The target is the DUF4041 domain-containing protein of Enterococcus faecium.

Target sequence: MLKLKEKEYIIDDAVSVPLILNKREKNNLKKKMLIPFDSEVKGLLNKLTNSNIDSTREKIIKIFDKINNLFKNDNAELRKGLLEFKLQELELHYSYLVKITEEKEQQKAIKE

Starting nanobody, numbered sequentially along the chain: QVQLVETGGGLVQAGGSLRLSCAASGSTFSIYEMGWFRQAPGKEREFVATIIGSDDSTYYADSVKGRFTISRDNGKNMVYLQMHSLKPEDTAIYYCAARLSGGVSPSVPSVYWGQGTQVTVSS

The two are predicted to dock like this:
């Protein structure tokens, strides 16, 4: 379990946390911020359609800002690099959906 | 890239004073927090003091509270550790650390470390 997380969890510096915290406190604060962000973004990506990418992008940015506001007094923040990574994920997911839709429409046009 | 260079270490007698300096240079200097850690031989690196860039809030380890003061120089990306009433147990390599704020790409570390400066307190 821990080895699998360690090997597969790539973004070690996705959250900026205070220097005073010990290792356990750092990890706990990082989890408190990352888990809700990752969960909300996954939910939005699962609901992505050809017609809602702009509203989905706006929702991802709003979640990012909301979490950073909630943790402002902890002197912690999700780093903007994490947001940029999630927005790239959105664009890739959308491109795949567009290609799948185009292929289905071509197949319909071939069928009579 | 951020580079941190510590200066001001040396040998001092117990009860004496030293002032450490750390200069940050390199990238955009989007620095959220700067601080000091120390490591004595055979021990783990321990927190000493930190200062938050946004409001200059300071925090200290209990072992140095009242004896050490952290401060920063606005506009120069410099942090200082003024040490008074030094004890032999303060003997260590002192490291400067800088925590970058959120405009940084994910491939850049959030925390940078200096190479350290030796402080030796003789009894």
């Amino acid at each position: 379990m821990l080895k699998l997380k360690e090997k597969e969890y790539i973004i070690d510096d996705a959250v900026s946390v205070p220097l005073i915290l010990n290792k356990r406190e750092k990890n706990n604060l990082k989890k408190k911020m990352l888990i809700p962000f990752d969960s909300e973004v996954k939910g939005l990506l699962n609901k992505l359609t050809n017609s809602n990418i702009d509203s989905t992008r706006e929702k991802i940015i709003k979640i990012f800002d909301k979490i950073n506001n909630l943790f402002k007094n902890d002197n912690a923040e999700l780093r903007k690099g994490l947001l940029e990574f999630k927005l790239q994920e959105l664009e890739l997911h959308y491109s795949y959906l567009v290609k799948i839709t185009e292929e289905k429409e071509q197949q319909k046009a071939i069928k009579e | 890239q951020v580079q941190l260079v510590e200066t001001g270490g040396g040998l001092v007698q117990a009860g004496g004073s030293l002032r450490l300096s750390c200069a940050a240079s390199g990238s955009t200097f989007s620095i959220y927090e700067m601080g000091w850690f120390r490591q004595a031989p055979g021990k783990e690196r321990e927190f000493v003091a930190t200062i938050i860039g946004s409001d200059d809030s300071t925090y200290y380890a209990d072992s140095v509270k009242g004896r050490f003061t952290i401060s920063r120089d606005n506009g120069k990306n410099m942090v200082y550790l003024q040490m008074h009433s030094l004890k032999p147990e303060d003997t260590a390599i002192y490291y400067c650390a800088a925590r970058l704020s959120g405009g940084v790409s994910p491939s850049v570390p959030s925390v940078y470390w200096g190479q350290g400066t030796q402080v030796t307190v003789s009894s």

All structures and binding effects here are computed predictions, so experiments might show something different.

The first design combines E33Y, I52Q and Y59S. In the starting binder, the initial reference, E33 of CDR1 rests against target L19 and hydrogen-bonds to its backbone. In CDR2, I52 and Y59 graze target N75, and Y59 also target I20. With these edits, predicted affinity falls sharply. No reliable binding pose emerges, perhaps because tyrosine cannot reproduce the glutamate's bond, though the edits are not separated.

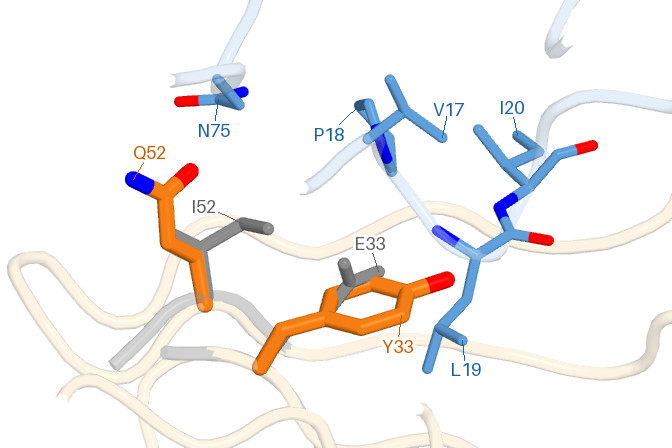
E33Y and I52Q laid onto the reference pose, with old side chains gray, new ones orange, and target residues, including L19, I20 and N75, blue. Throughout, dashed lines are the polar contacts of just the one model drawn; some don't hold up in repeat predictions, and the text doesn't count them.

The next design makes M34V in CDR1, and G102A and G103D in CDR3. M34 and G103 lightly touch target L19 and K80 respectively, while the G102 backbone hydrogen-bonds to target E77. This form of the binder is predicted to grip more tightly and becomes the reference. A102 lies against target E77 and R79 and forms a backbone-to-backbone hydrogen bond with target K80. These gains plausibly outweigh placing D103 near the like-charged target E77 and losing the packing of binder Y32 on target N75.

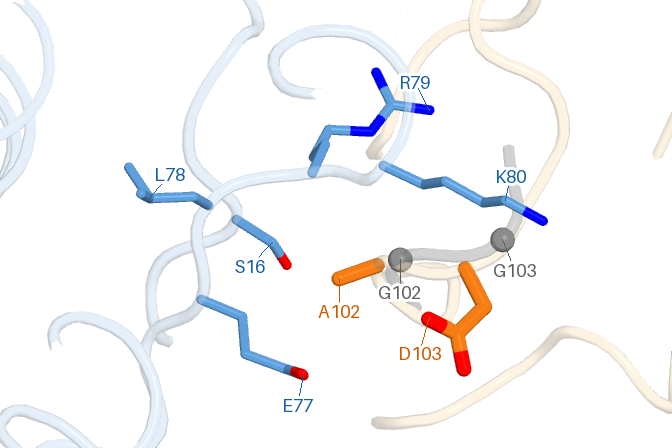
G102A and G103D beside target E77, R79 and K80.

L100D and D103N alter a CDR3 leucine that brushes target S16 and the aspartate near target E77. Think of this pair as a predicted downgrade to binding. D100 still brushes target S16, and N103 just reaches target K80. Removing the apparent repulsion should help, so the contacts leave the loss unexplained; a charge at position 100 may be costly.

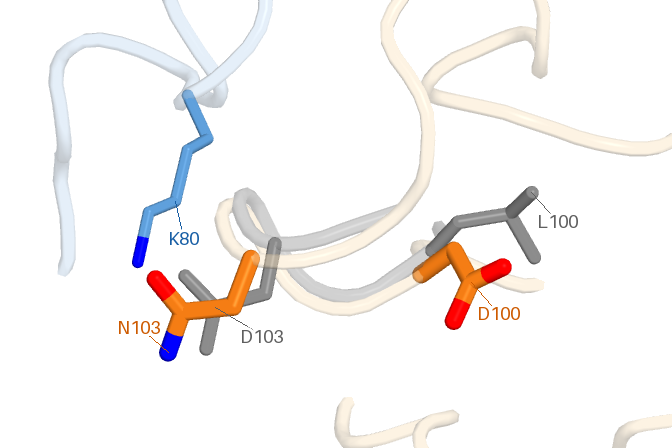
D103N and L100D, shown with target K80.

L100V, S107P and S110T come together in CDR3. L100 skims target S16, S107 has no lasting contact, and S110 meets target R79 while hydrogen-bonding to target D13 through backbone and side chain. Here is what they do: they leave predicted affinity about unchanged, and the reference stays. V100 skims target S16 and R79, P107 remains free, and T110 keeps only the R79 contact. Binder P106 loses its packing on target G81, but new hydrogen bonds from binder V104 and S105 to target R79 and G81 may compensate.

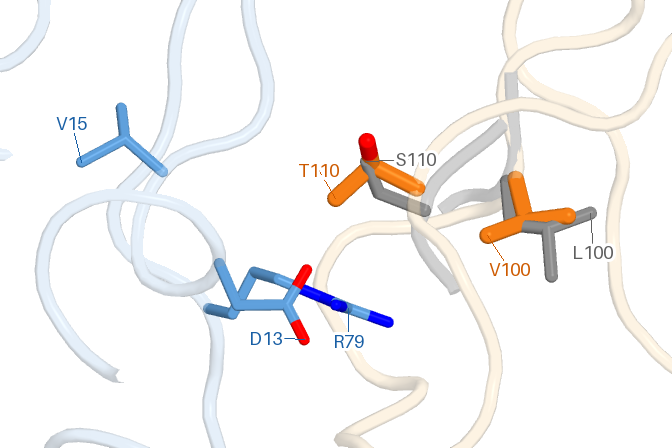
S110T and L100V with target D13, V15 and R79.

E33F alone replaces the glutamate bonded to the backbone of target L19. Predicted affinity is severely compromised, and no dependable pose is found. This isolates position 33 as important, probably because a bulky ring cannot accept the hydrogen bond that a carboxylate can.

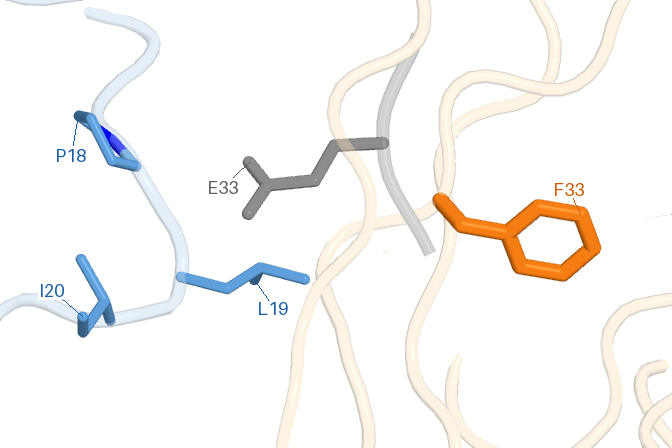
E33F overlaid on the reference pose near target P18, L19 and I20.

V108Q and S110W change a valine whose backbone bonds to target R79 and the serine bonded to target D13. With both edits, modelled affinity drops steeply. The binder cannot be placed with confidence. Since threonine is tolerated at 110 in an earlier design, the bulk of tryptophan is a reasonable suspect, though Q108 may contribute.

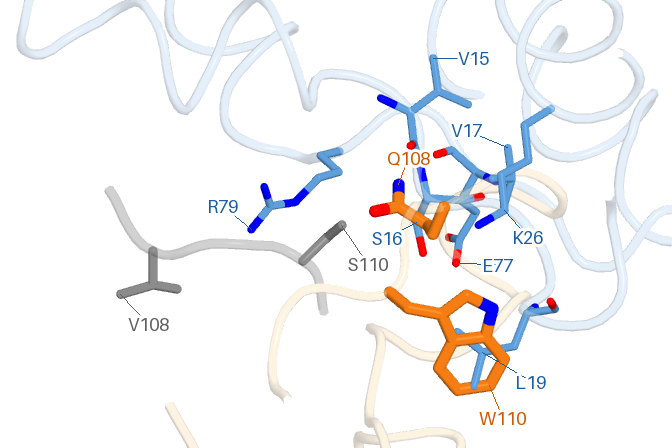
S110W and V108Q on the reference pose, with target V15, E77 and R79.

P106L replaces a CDR3 proline lying against target I10 and G81. The P106L form is expected to hold the target more tightly and becomes the reference. L106 nestles against target R79, G81 and L82, and the backbone of binder V104 gains a hydrogen bond to target R79. Leucine likely offers more nonpolar surface to this helix edge while freeing the loop from proline's constraint.

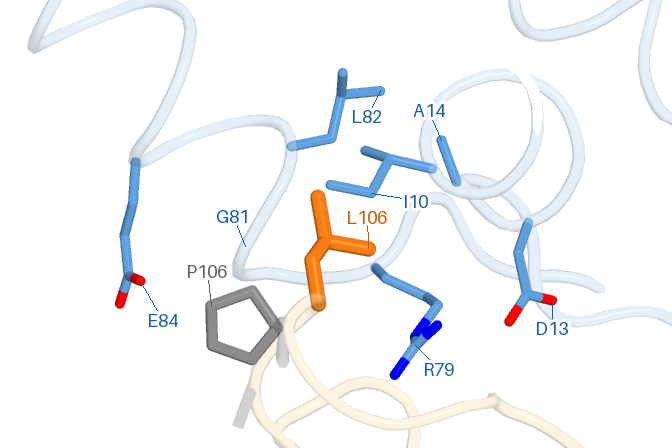
P106L among target I10, R79, G81 and L82.

E33S and A97Y alter the glutamate bonded to target L19 and an alanine at the base of CDR3 that grazes the same residue. They amount to a large downgrade in predicted binding. No trustworthy pose remains; serine may be too short to reach the target backbone, and tyrosine may crowd the site.

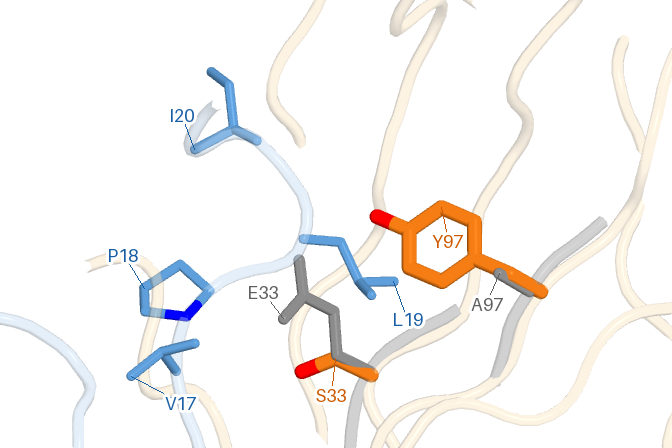
E33S and A97Y on the reference pose, near target V17 through I20.

G35P and S105Y replace a CDR1 glycine at the edge of target L19 and a CDR3 serine whose backbone now bonds to target R79. Their effect is to lower computed affinity greatly. Without a settled pose the cause is uncertain, but proline could distort the nanobody's strand, or tyrosine could obstruct the loop.

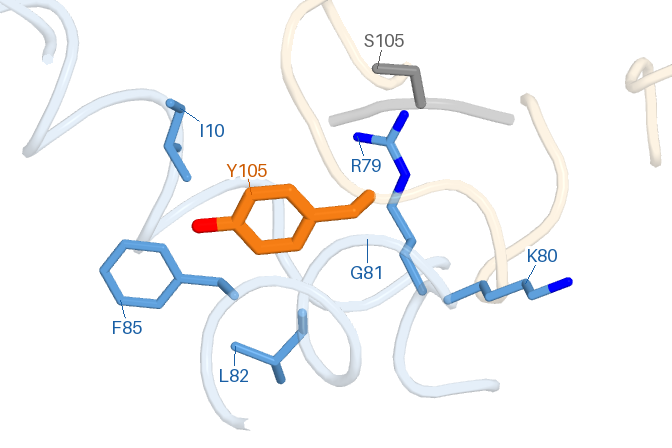
S105Y overlaid on the reference pose beside target R79, K80 and G81.

Y32Q, R99F and S105K follow. Y32 brushes target N75, and the S105 backbone bonds to target R79. R99 in CDR3 hydrogen-bonds to the backbones of target S16, V17 and N75 and to the S16 side chain, and leans on target V17 and L19. Predicted affinity is heavily compromised, with no clear pose. Phenylalanine's inability to donate the arginine's bonds is the likeliest cause.

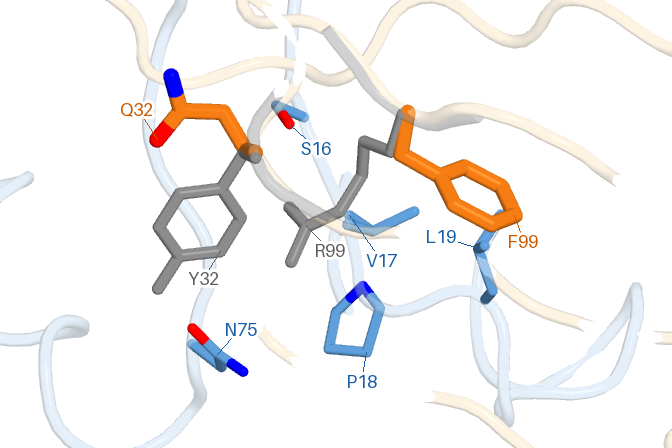
R99F and Y32Q on the reference pose, with target S16, V17 and N75.

Another design joins E33Y, D103E and L106R. E33 bonds to target L19, D103 now just touches target K80, and L106 covers target R79, G81 and L82. With this trio, expected affinity falls far. The pose is unresolved. A ring at 33 could suffice, as E33F suggests, and R106 would also bring positive charge toward target R79.

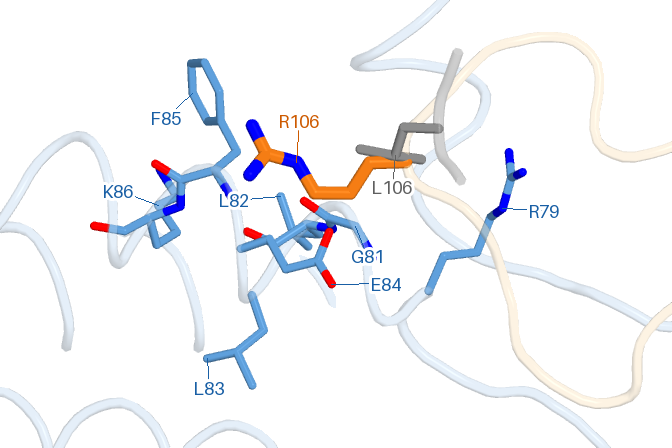
L106R laid onto the reference pose near target R79, G81 and L82.

A102S and S110A edit the alanine against target E77 and R79 and the serine bonded to target D13. This form is predicted to grip far less tightly, and it finds no convincing pose. The lost D13 bonding is an incomplete explanation, since the S110T design also lacks it. Position 102 may disfavor a polar group, or 110 may need more than a methyl.

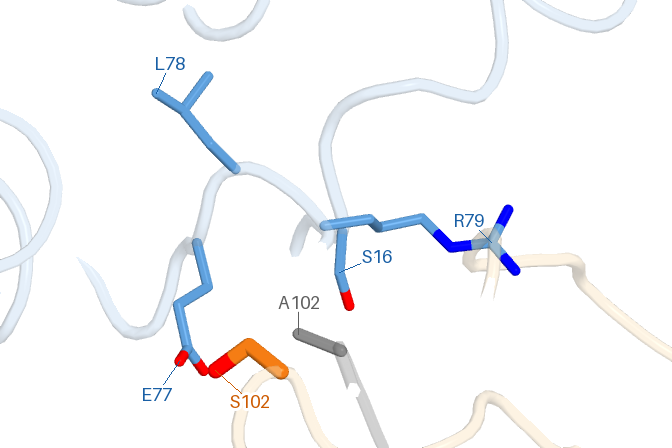
A102S on the reference pose beside target E77, L78 and R79.

Y32H and R99W replace the tyrosine skimming target N75 and the arginine bonded to target S16, V17 and N75. Think of them as a major downgrade to modelled binding. No reliable complex forms, consistent with tryptophan being unable to bridge the target's loops as arginine does.

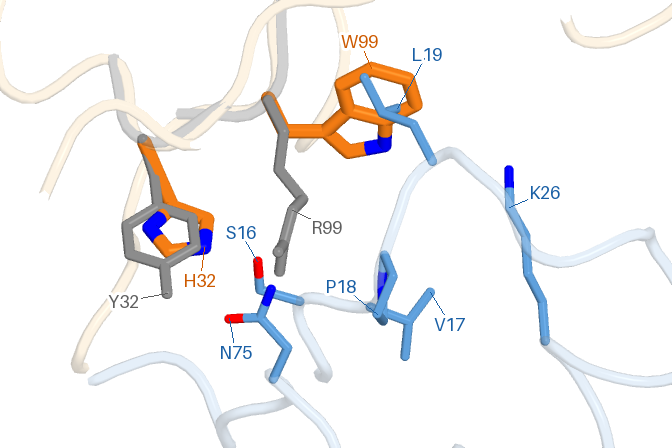
R99W and Y32H overlaid on the reference pose, with target S16, V17 and N75.

E33N, V104W and L106Q change the glutamate at target L19, a valine whose backbone bonds to target R79, and the leucine against target G81 and L82. Here is what they do: they lower predicted affinity sharply. The binder's placement is uncertain. Asparagine may lack the glutamate's reach and charge, although either CDR3 edit could also hurt.

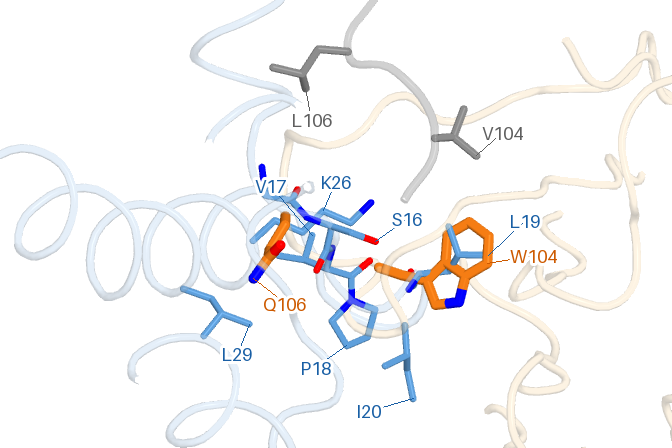
L106Q and V104W on the reference pose, with target V15 through I20.

R99L and P109R replace the bridging arginine and a CDR3 proline that grazes target D13 and R79. Computed affinity is badly compromised, with no credible pose. Leucine, like the aromatic replacements, cannot supply the arginine's bonding network, which suggests a shared cause, though position 99 is never edited alone.

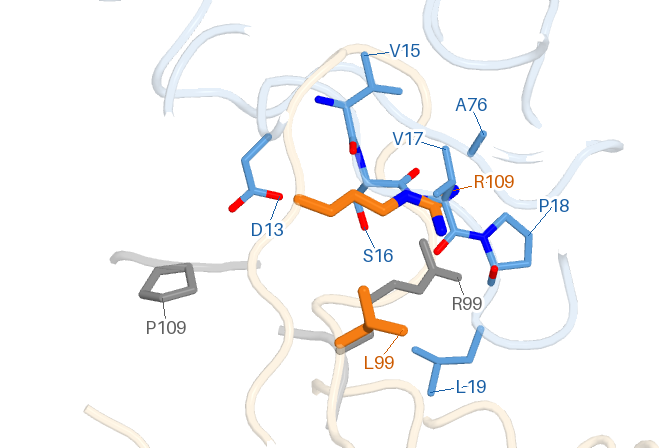
R99L and P109R on the reference pose near target D13, S16 and V17.

Y32S and V104T alter the tyrosine brushing target N75 and the valine bonded through its backbone to target R79. With these edits, predicted affinity rises, and both pass into the reference. S32 has no persistent contact, while T104 hydrogen-bonds to target R79 through its side chain. Binder F47 and R99 gain packing on target L19 and S16 respectively. Threonine plausibly helps by adding a hydroxyl within valine's shape, but Y32S may share the credit.

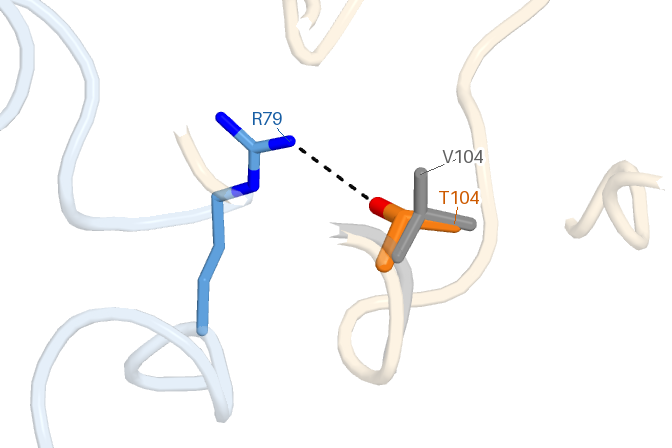
V104T beside target R79.

Y59F removes the hydroxyl from a CDR2 tyrosine that lightly touches target I20. The Y59F form is predicted to grip about as tightly and is not carried forward. F59 makes the same glancing contact, suggesting that the hydroxyl matters little.

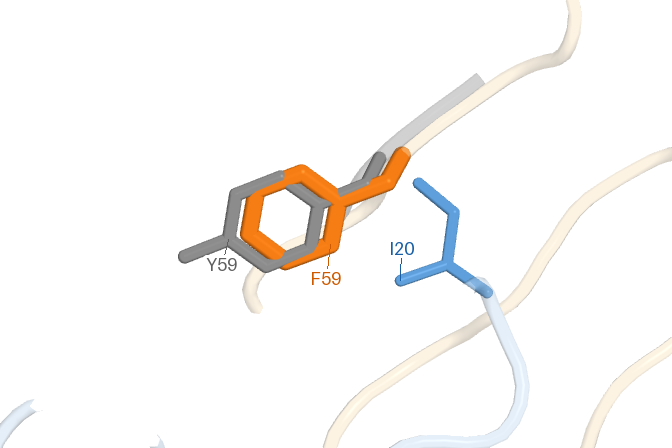
Y59F beside target I20.

T104G, S105P and L106P rewrite a stretch where T104 and S105 bond to target R79 and L106 covers target R79, G81 and L82. They amount to a downgrade in predicted binding. G104 and P105 merely graze target K80 and R79 respectively, and P106 retains only target G81. The lost bonds and packing probably outweigh the closer contact of binder Y59 with target I20.

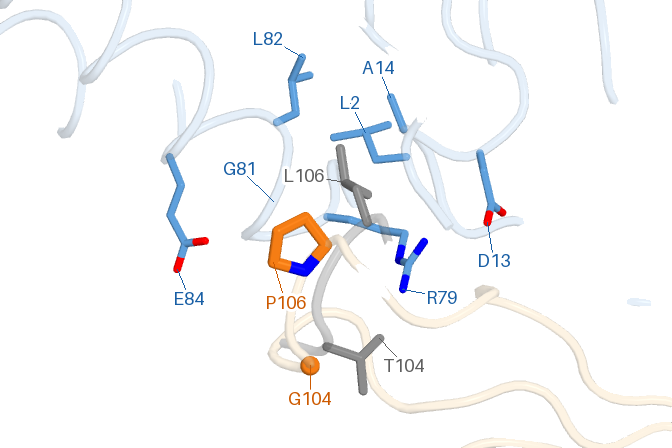
L106P and T104G with target R79, G81 and L82.

The best design overall carries Y32S, M34V, G102A, G103D, V104T and P106L. It has a confidently modelled interface and is predicted to bind far better than the starting nanobody.

Final sequence: QVQLVETGGGLVQAGGSLRLSCAASGSTFSISEVGWFRQAPGKEREFVATIIGSDDSTYYADSVKGRFTISRDNGKNMVYLQMHSLKPEDTAIYYCAARLSADTSLSVPSVYWGQGTQVTVSS

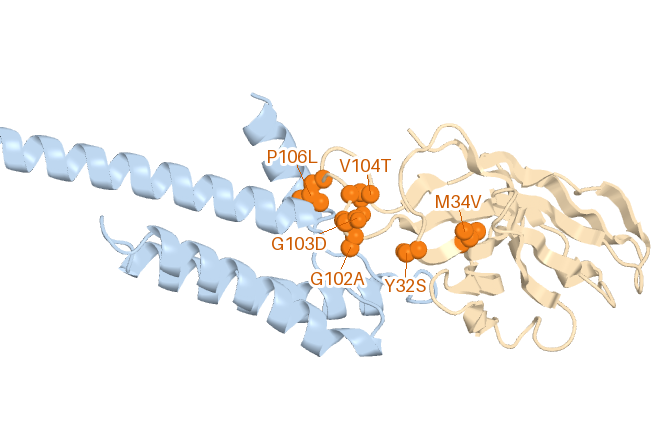
The final complex, with the target pale blue, the binder pale orange and side chains that differ from the start as orange spheres.

The predictions favor a binder that hydrogen-bonds to the exposed backbone of this target's loops. Glutamate at binder position 33 serves target L19, and arginine at 99 links target S16, V17 and N75, while the nonpolar binder residues F37, F47 and V111 surround target L19. Around target R79, they favor a CDR3 with a small alanine at 102, a hydroxyl-bearing threonine at 104, a hydrophobic leucine at 106, backbone bonds from 105 and 108, and a small hydroxyl residue at 110, where serine also reaches target D13. They disfavor replacing E33 or R99 and, on the evidence of combined edits, adding aromatic bulk at 97, 104, 105 or 110, or putting glycine and proline into positions 104 to 106.